Interviewer: The target is the CII repressor: MKSAIEKAIDIAGGVNALARAVGVKQPSVSRWRKIGLVGVEHVPDVSAVTGIPAHELRPDKPKLFPHPSLAHTEDGVCEGDKQ

The starting antibody Fv is: VH: EVQLVESGGGLVQPGGSLRLSCAASGFLSNIPLINWVRQAPGKGLEWVGEIMNTVRGITTHYAESVKGRFTISRDDSKNSLYLQMNSLKTEDTAVYYCARNGTEYSDDPDEPPKPPPWGQGTTVTVSS VL: DIVMTQTPLSLSVTPGQPASISCKSSQSFSPEDAKTSINWVLQKPGQSPQRLIYELSNRLSGVPDRFSGSGSGTDFTLKISRVEAEDVGVYYCMQSLSPLTFGQGTKLEIK

Predicted starting complex, target first:
């Protein structure tokens, strides 16, 4: 089973393509692939260009990237129902 | 799955212009890199150009044979990208494809990745 | 641009026999770049081109296991362990590092 970073690389069309889309050097993406995790500061960018949810890219950081189905706002407003 | 469908081909005289369209069935914004590729009658595949959606903006690159004559653009709100072809030459006669390099995944982790299908292409004929 | 050179350009094979198509690049690929960039495409008669192999050696869904891709450096190979009649068409190697470039194609025919 492929990790979320491996899926991101495949969606973008390769390590070089993802690196170009996110604006990082190719070795950064290669390191993410080896570790199995996207660098925290780049999670929003990878999510934006691939469509992979941020919580899947860094499941170890639930405070920074909460799962949408478990997420609450302090005001009780759900972000996902506006279209 | 996101399908890319080409349209806008036709017969045009040398020196003329034509705009090809590539419509996506899903979210084009989730496909950062898309290429235009062409195939002249009886010939092999030739890269024409690329368009990439990056965090710093949209970038484009072109084959030397079309640089300055062809322009690729995208409109993610319409799920479409375009190839504007100006100053057409007879050697531009070809079937034109828009194609992604990437692979599409399903939500089911047991389902293998789907091949990105190439569309039927759209035929451009440049002839006197 | 990275030039991809295929050999042979034409191949006639008896059904059930193996086939091998070679693709040589004008630039050496690091193992990482080869793994991310080398693809094989098949265009069956009267059809659009379709990808067979991505990331050097990975078969896409629905591609039979008799197809395999391999290689390193400048030398890449597509092998068909037992050719079947449905395998006829033109095979292209493709690299996607940037820009996207293709080999000239290898026409596979049944003898």
């Amino acid at each position: 089973m492929k990790s979320a970073i491996e899926k991101a690389i495949d969606i973008a069309g390769g390590v070089n393509a993802l690196a170009r889309a996110v604006g990082v050097k190719q070795p950064s993406v290669s390191r993410w692939r080896k570790i199995g995790l996207v660098g925290v500061e780049h999670v929003p960018d990878v999510s934006a260009v691939t469509g992979i949810p941020a919580h899947e890219l860094r499941p170890d950081k639930p405070k920074l990237f909460p799962h949408p189905s478990l997420a609450h706002t302090e005001d009780g407003v759900c972000e996902g129902d506006k279209q | 799955e996101v399908q890319l469908v080409e349209s806008g081909g036709g017969l045009v005289q040398p020196g003329g212009s034509l705009r090809l369209s590539c419509a996506a069935s899903g979210f084009l914004s989730n496909i950062p890199l898309i290429n235009w590729v062409r195939q002249a009658p009886g010939k092999g595949l030739e890269w024409v150009g690329e368009i990439m959606n990056t965090v710093r903006g949209i970038t484009t690159h072109y084959a030397e044979s079309v640089k300055g004559r062809f322009t690729i653009s995208r409109d993610d709100s319409k799920n479409s990208l375009y190839l504007q072809m100006n100053s057409l030459k007879t050697e531009d006669t070809a079937v034109y494809y828009c194609a992604r390099n990437g692979t599409e995944y399903s939500d089911d982790p047991d389902e293998p990745p789907k091949p990105p299908p190439w569309g039927q292409g759209t035929t451009v004929t440049v002839s006197s | 641009d990275i030039v991809m050179t295929q050999t042979p350009l034409s191949l006639s094979v008896t059904p059930g026999q193996p086939a091998s198509i070679s693709c040589k690049s004008s630039q050496s690929f690091s193992p990482e770049d080869a793994k991310t960039s080398i693809n094989w495409v098949l265009q069956k008669p009267g059809q659009s081109p379709q990808r067979l192999i991505y990331e050097l050696s990975n078969r896409l869904s629905g591609v039979p296991d008799r197809f395999s891709g391999s290689g390193s450096g400048t030398d890449f190979t597509l092998k068909i362990s037992r050719v079947e009649a449905e395998d006829v068409g033109v095979y292209y190697c493709m690299q996607s590092l940037s820009p996207l470039t293709f080999g000239q194609g290898t026409k596979l025919e049944i003898k």

Designer: Every structure and outcome here is a computed prediction, not a measurement.

Interviewer: With each chain numbered sequentially, and H: and L: marking the binder's heavy and light chains, what comes of P to V at position H:32 together with M to T at position H:52?

Designer: H:P32 rests against target A12, and H:M52 lies across target A17, R20 and A21. The pair is predicted to impair binding severely, so the starting design remains the current lead. No reliable bound structure emerges. Lost packing on the target's helices is a plausible cause, but the two substitutions can't be judged separately here.

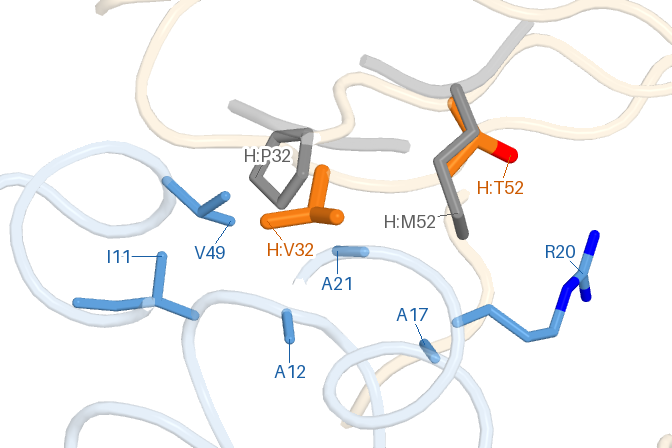
P to V at position H:32 and M to T at position H:52, with old side chains in gray, new ones in orange, and target residues including A12, A17, R20 and A21 in blue. Dashes in these pictures mark polar contacts in a single prediction; the text follows the consensus of the predictions, so the two can differ.

Interviewer: What about Y to T at position H:105?

Designer: H:Y105, in CDR-H3, leans on target K7 and I11. The substitution is predicted to improve binding, and this design becomes the current lead. Threonine sits against target K2 instead. Perhaps the smaller side chain lets the loop settle more comfortably near the target's N-terminus.

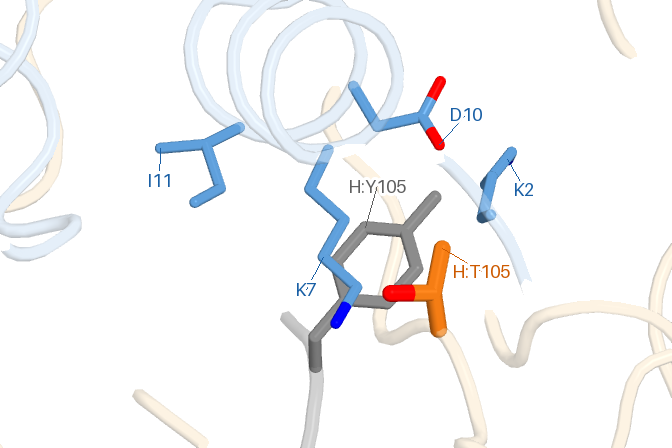
Y to T at position H:105, with target K2, K7, D10 and I11.

Interviewer: How does T to V at position L:36 fare?

Designer: L:T36, in CDR-L1, contacts target V15. The design ranks lower, so threonine stays. Valine keeps V15 and also meets target Q26, so the contacts don't explain the drop. The two side chains have similar shapes, but valine lacks the hydroxyl, which may matter in these surroundings.

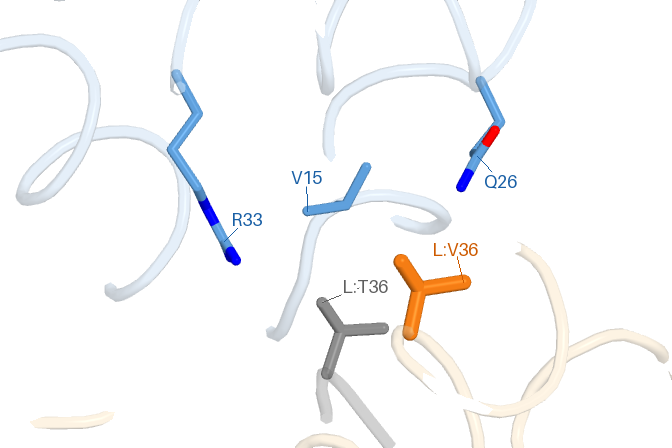
T to V at position L:36, with target V15, Q26 and R33.

Interviewer: And E to Q at position H:50?

Designer: H:E50, in CDR-H2, forms a salt bridge with target R20. Glutamine is predicted to weaken binding greatly and is dropped. The binder can no longer be placed on the target with confidence. Since glutamine keeps roughly the same shape while removing the charge, the attraction to R20 is probably what counts.

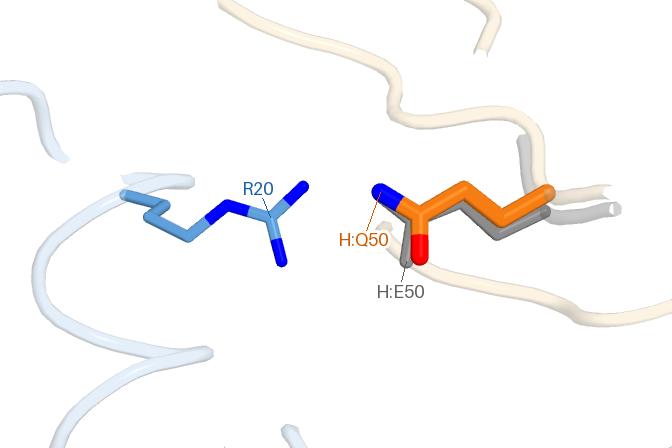
E to Q at position H:50, overlaid on the earlier design's pose beside target R20.

Interviewer: What happens with T to Y at position H:54 plus P to H at position H:109?

Designer: H:T54, in CDR-H2, sits against target A21, while H:P109, in CDR-H3, only grazes target M1. This design ranks far below the current lead. There is no dependable complex to inspect. A large ring may crowd the surface around A21, though this pair alone can't show which substitution is responsible.

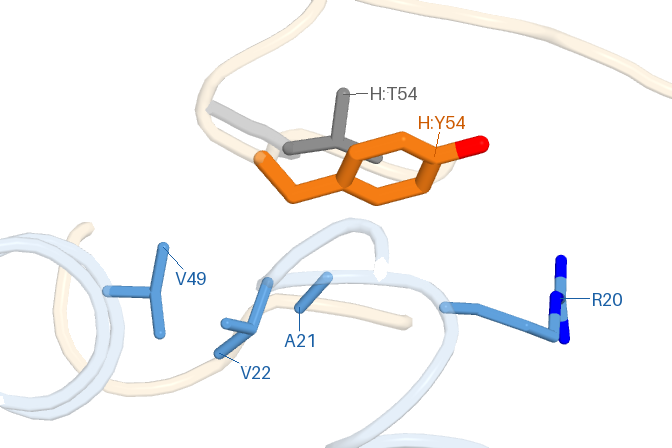
T to Y at position H:54, overlaid on the earlier design's pose with target R20, A21, V22 and V49.

Interviewer: What does R to F at position H:100 do?

Designer: H:R100, in CDR-H3, makes only marginal contact with target I11. The substitution is predicted to be damaging, and arginine is retained. Phenylalanine does nestle against I11, a reasonable hydrophobic match, so the contacts leave the loss unexplained. Arginine might help support the loop's shape.

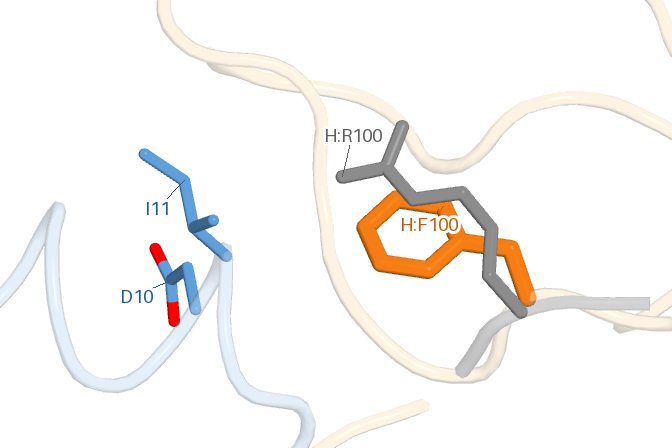
R to F at position H:100, with target D10 and I11.

Interviewer: How about T to H at position H:103?

Designer: H:T103, in the same loop, hydrogen bonds to target D10, both backbone to backbone and through its side chain. Histidine is predicted to be tolerated, with no real change, and the current lead stands. The backbone bond survives, and packing on D10 replaces the side-chain bond. Elsewhere, H:R100 and H:N101 gain hydrogen bonds to the backbones of target I11 and G13, respectively, and H:T105 meets D10. These gains may simply offset what is lost.

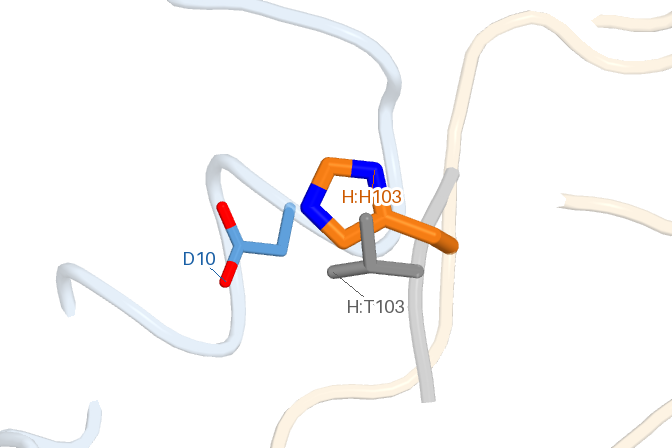
T to H at position H:103, with target D10.

Interviewer: And N to L at position H:101?

Designer: H:N101 just brushes target G13. Predicted binding is essentially unchanged, and the substitution isn't carried forward. Leucine's contact with G13 is equally faint, which suggests that neither side chain contributes much to the interface.

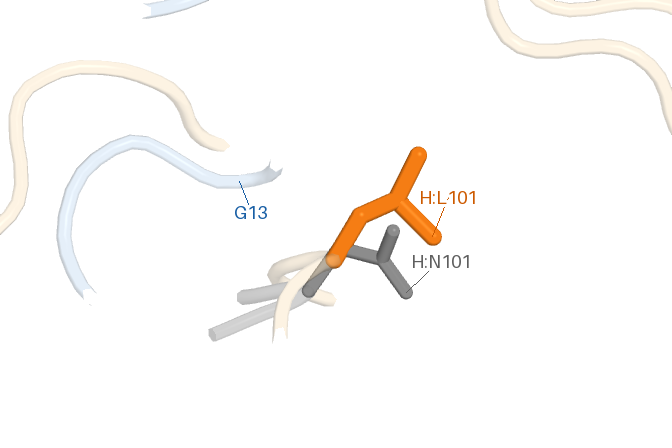
N to L at position H:101, with target G13.

Interviewer: What comes of T to Q at position L:36?

Designer: L:T36 rests on target V15 in the current lead. Glutamine is predicted to impair binding and is set aside. It skims target I9, G14, V15 and R33 without settling against any of them. A compact, branched side chain probably fits beside V15 better than a long, flexible one.

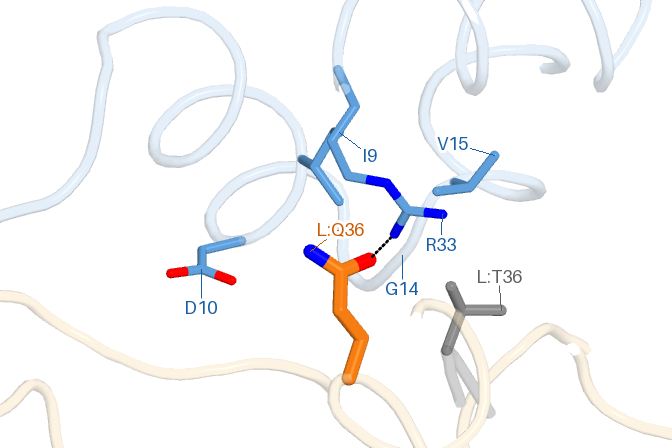
T to Q at position L:36, with target I9, D10, G14, V15 and R33.

Interviewer: Take P to W at position H:109 with E to R at position L:32. How does that compare?

Designer: H:P109 lightly touches target M1, and L:E32, in CDR-L1, hydrogen bonds to target S30. The design ranks far lower, so neither substitution is kept. The binder shifts on the target, with tryptophan grazing target K2 and arginine lying against target Q26 and P27, without the S30 bond. The added bulk, the charge reversal or both could be responsible.

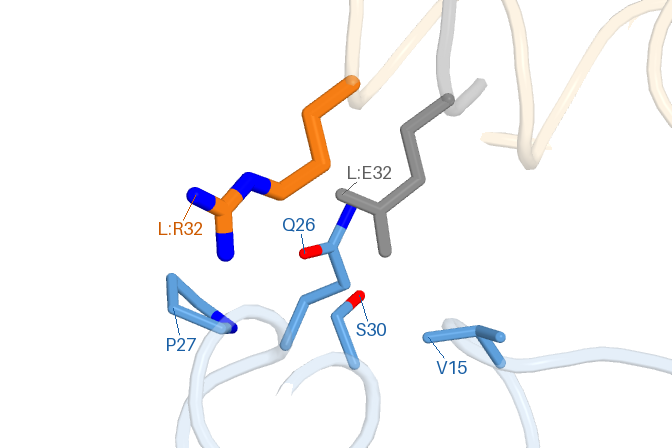
E to R at position L:32, with target V15, Q26, P27 and S30.

Interviewer: What about M to A at position H:52?

Designer: H:M52, in CDR-H2, spans target A17, R20 and A21. Alanine is predicted to weaken binding sharply, so methionine stays. No trustworthy binding arrangement is found. The target's small alanines likely leave room on the helix that a long nonpolar side chain can fill. That also fits the earlier design with a short threonine here, although it carried another substitution too.

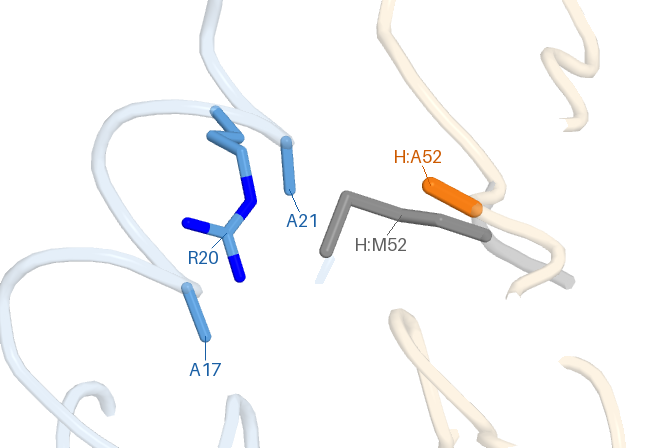
M to A at position H:52, with target A17, R20 and A21.

Interviewer: How does T to E at position H:103 turn out?

Designer: H:T103 has its backbone and side-chain hydrogen bonds to target D10. This design ranks lower and is not adopted. Those bonds disappear, and glutamate puts a negative charge near the negative D10. Repulsion is a likelier cause than size, since the bulky histidine is tolerated here.

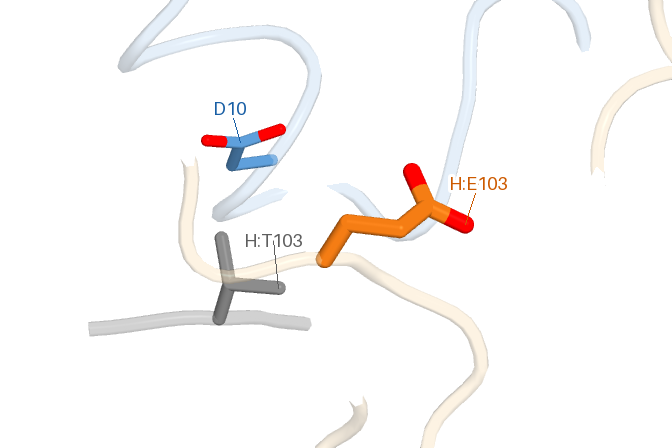
T to E at position H:103, with target D10.

Interviewer: And R to I at position H:100 combined with G to T at position H:102?

Designer: H:R100 grazes target I11, and H:G102 lightly touches target D10, I11 and G13. The combination is predicted to be highly damaging, leaving the current lead in place. The complex is too uncertain to read contacts from. Glycine may allow a close approach or a turn that threonine cannot, but replacing H:R100 with phenylalanine also ranks lower, so either position could contribute.

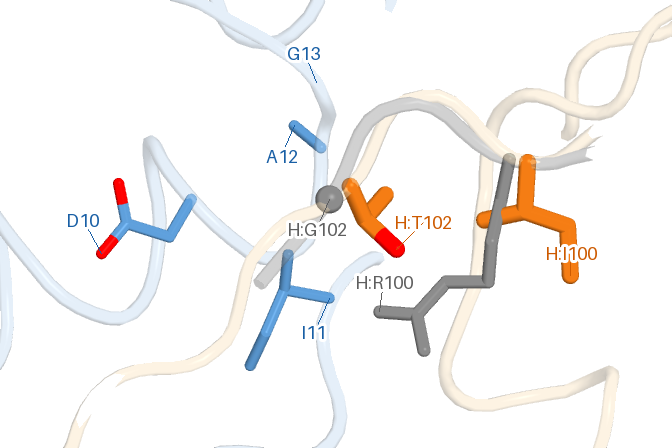
G to T at position H:102 and R to I at position H:100, with target D10, I11, A12 and G13.

Interviewer: What follows from N to M at position H:53 and E to H at position L:55?

Designer: H:N53 has slight contact with target A21 and V49. L:E55, in CDR-L2, forms a salt bridge with target R33, though it also lies near the like-charged target D10. Together the substitutions are predicted to impair binding heavily, and both are discarded. No convincing docked structure results. Losing the R33 salt bridge is a reasonable suspect, but its effect isn't isolated.

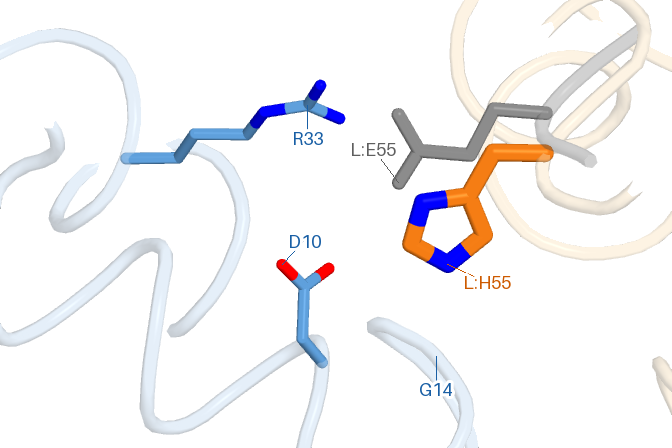
E to H at position L:55, with target D10, G14 and R33.

Interviewer: What does T to Y at position H:54 do by itself?

Designer: H:T54 lies against target A21. With tyrosine the design ranks far lower, so threonine remains. Again the binder has no well-defined placement, which shows that this substitution is enough for a large predicted loss without any change at H:109. The space beside A21 is probably too tight for the ring.

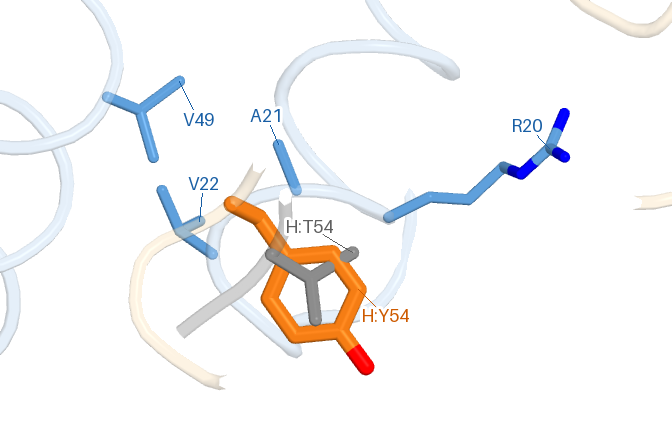
T to Y at position H:54, with target R20, A21, V22 and V49.

Interviewer: How about P to L at position L:99?

Designer: L:P99, in CDR-L3, has no consistent contact with the target. Leucine is predicted to be advantageous and joins H:T105 in the current lead. It only just reaches target R20, while H:T103 gains packing against target D10. Such a light touch hardly explains the gain; removing proline's backbone constraint may let the loops adjust.

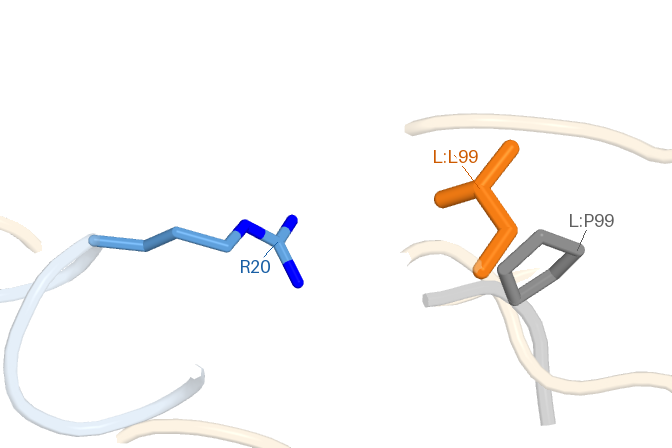
P to L at position L:99, with target R20.

Interviewer: And T to V at position L:36 together with L to Q at position L:97?

Designer: In the current lead, L:T36 contacts target V15 and hydrogen bonds to target Q26, while L:L97, in CDR-L3, makes a backbone hydrogen bond to target N16. The pair is predicted to strengthen binding, and both are carried forward. Valine presses against V15 and Q26 and makes a backbone hydrogen bond to N16. Glutamine only skims target N16 and R20, but its neighbors gain backbone hydrogen bonds, L:S96 to N16 and L:S98 to R20.

Valine alone ranks lower in the earlier design, so its effect may depend on how CDR-L3 sits. That design lacks L:L99, however, and L:Q97 never appears alone, so neither substitution can take the credit.

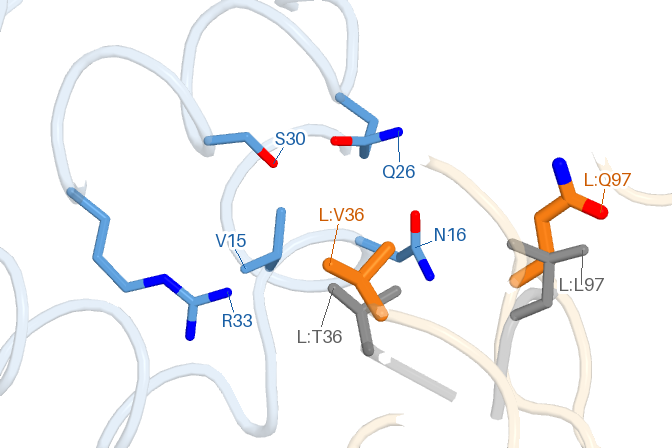
T to V at position L:36 and L to Q at position L:97, with target V15, N16, Q26, S30 and R33.

Interviewer: Which design ranks highest overall?

Designer: That one, which combines Y to T at position H:105, T to V at position L:36, L to Q at position L:97 and P to L at position L:99. It ranks far above the start, with moderate confidence in its predicted interface. Its sequence is: VH: EVQLVESGGGLVQPGGSLRLSCAASGFLSNIPLINWVRQAPGKGLEWVGEIMNTVRGITTHYAESVKGRFTISRDDSKNSLYLQMNSLKTEDTAVYYCARNGTETSDDPDEPPKPPPWGQGTTVTVSS VL: DIVMTQTPLSLSVTPGQPASISCKSSQSFSPEDAKVSINWVLQKPGQSPQRLIYELSNRLSGVPDRFSGSGSGTDFTLKISRVEAEDVGVYYCMQSQSLLTFGQGTKLEIK

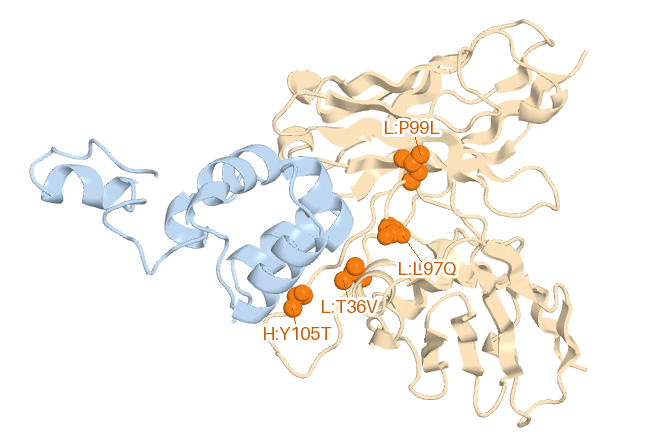
The whole final complex, with the target in pale blue, the binder in pale orange and the side chains that differ from the start as orange spheres.

Interviewer: What does this target want from a binder?

Designer: The predictions most clearly favor a close fit of CDR-H2 to the target helix bearing A17, R20 and A21. That means a negative charge at H:50, a long nonpolar side chain at H:52 and a small one at H:54. Alongside them, H:V55 bonds backbone to backbone with A21 and rests on target V22 and D45, though it is never varied. Near the target's N-terminus, they favor threonine over tyrosine at H:105, and threonine or histidine at H:103 to hydrogen bond with target D10.

On the light chain, they favor leucine over proline at L:99, backbone hydrogen bonds from CDR-L3 to target N16 and R20, and a compact residue at L:36 against target V15, with valine favored only alongside L:Q97 and L:L99. L:E55 opposite target R33 and H:P32 against target I11 and A12 look worth keeping, though that evidence comes from paired substitutions.

The predictions argue against neutralizing H:50, shortening H:52, placing an aromatic ring at H:54 or H:100, making H:103 acidic or lengthening L:36. They also caution against choosing a substitution just because it adds contacts.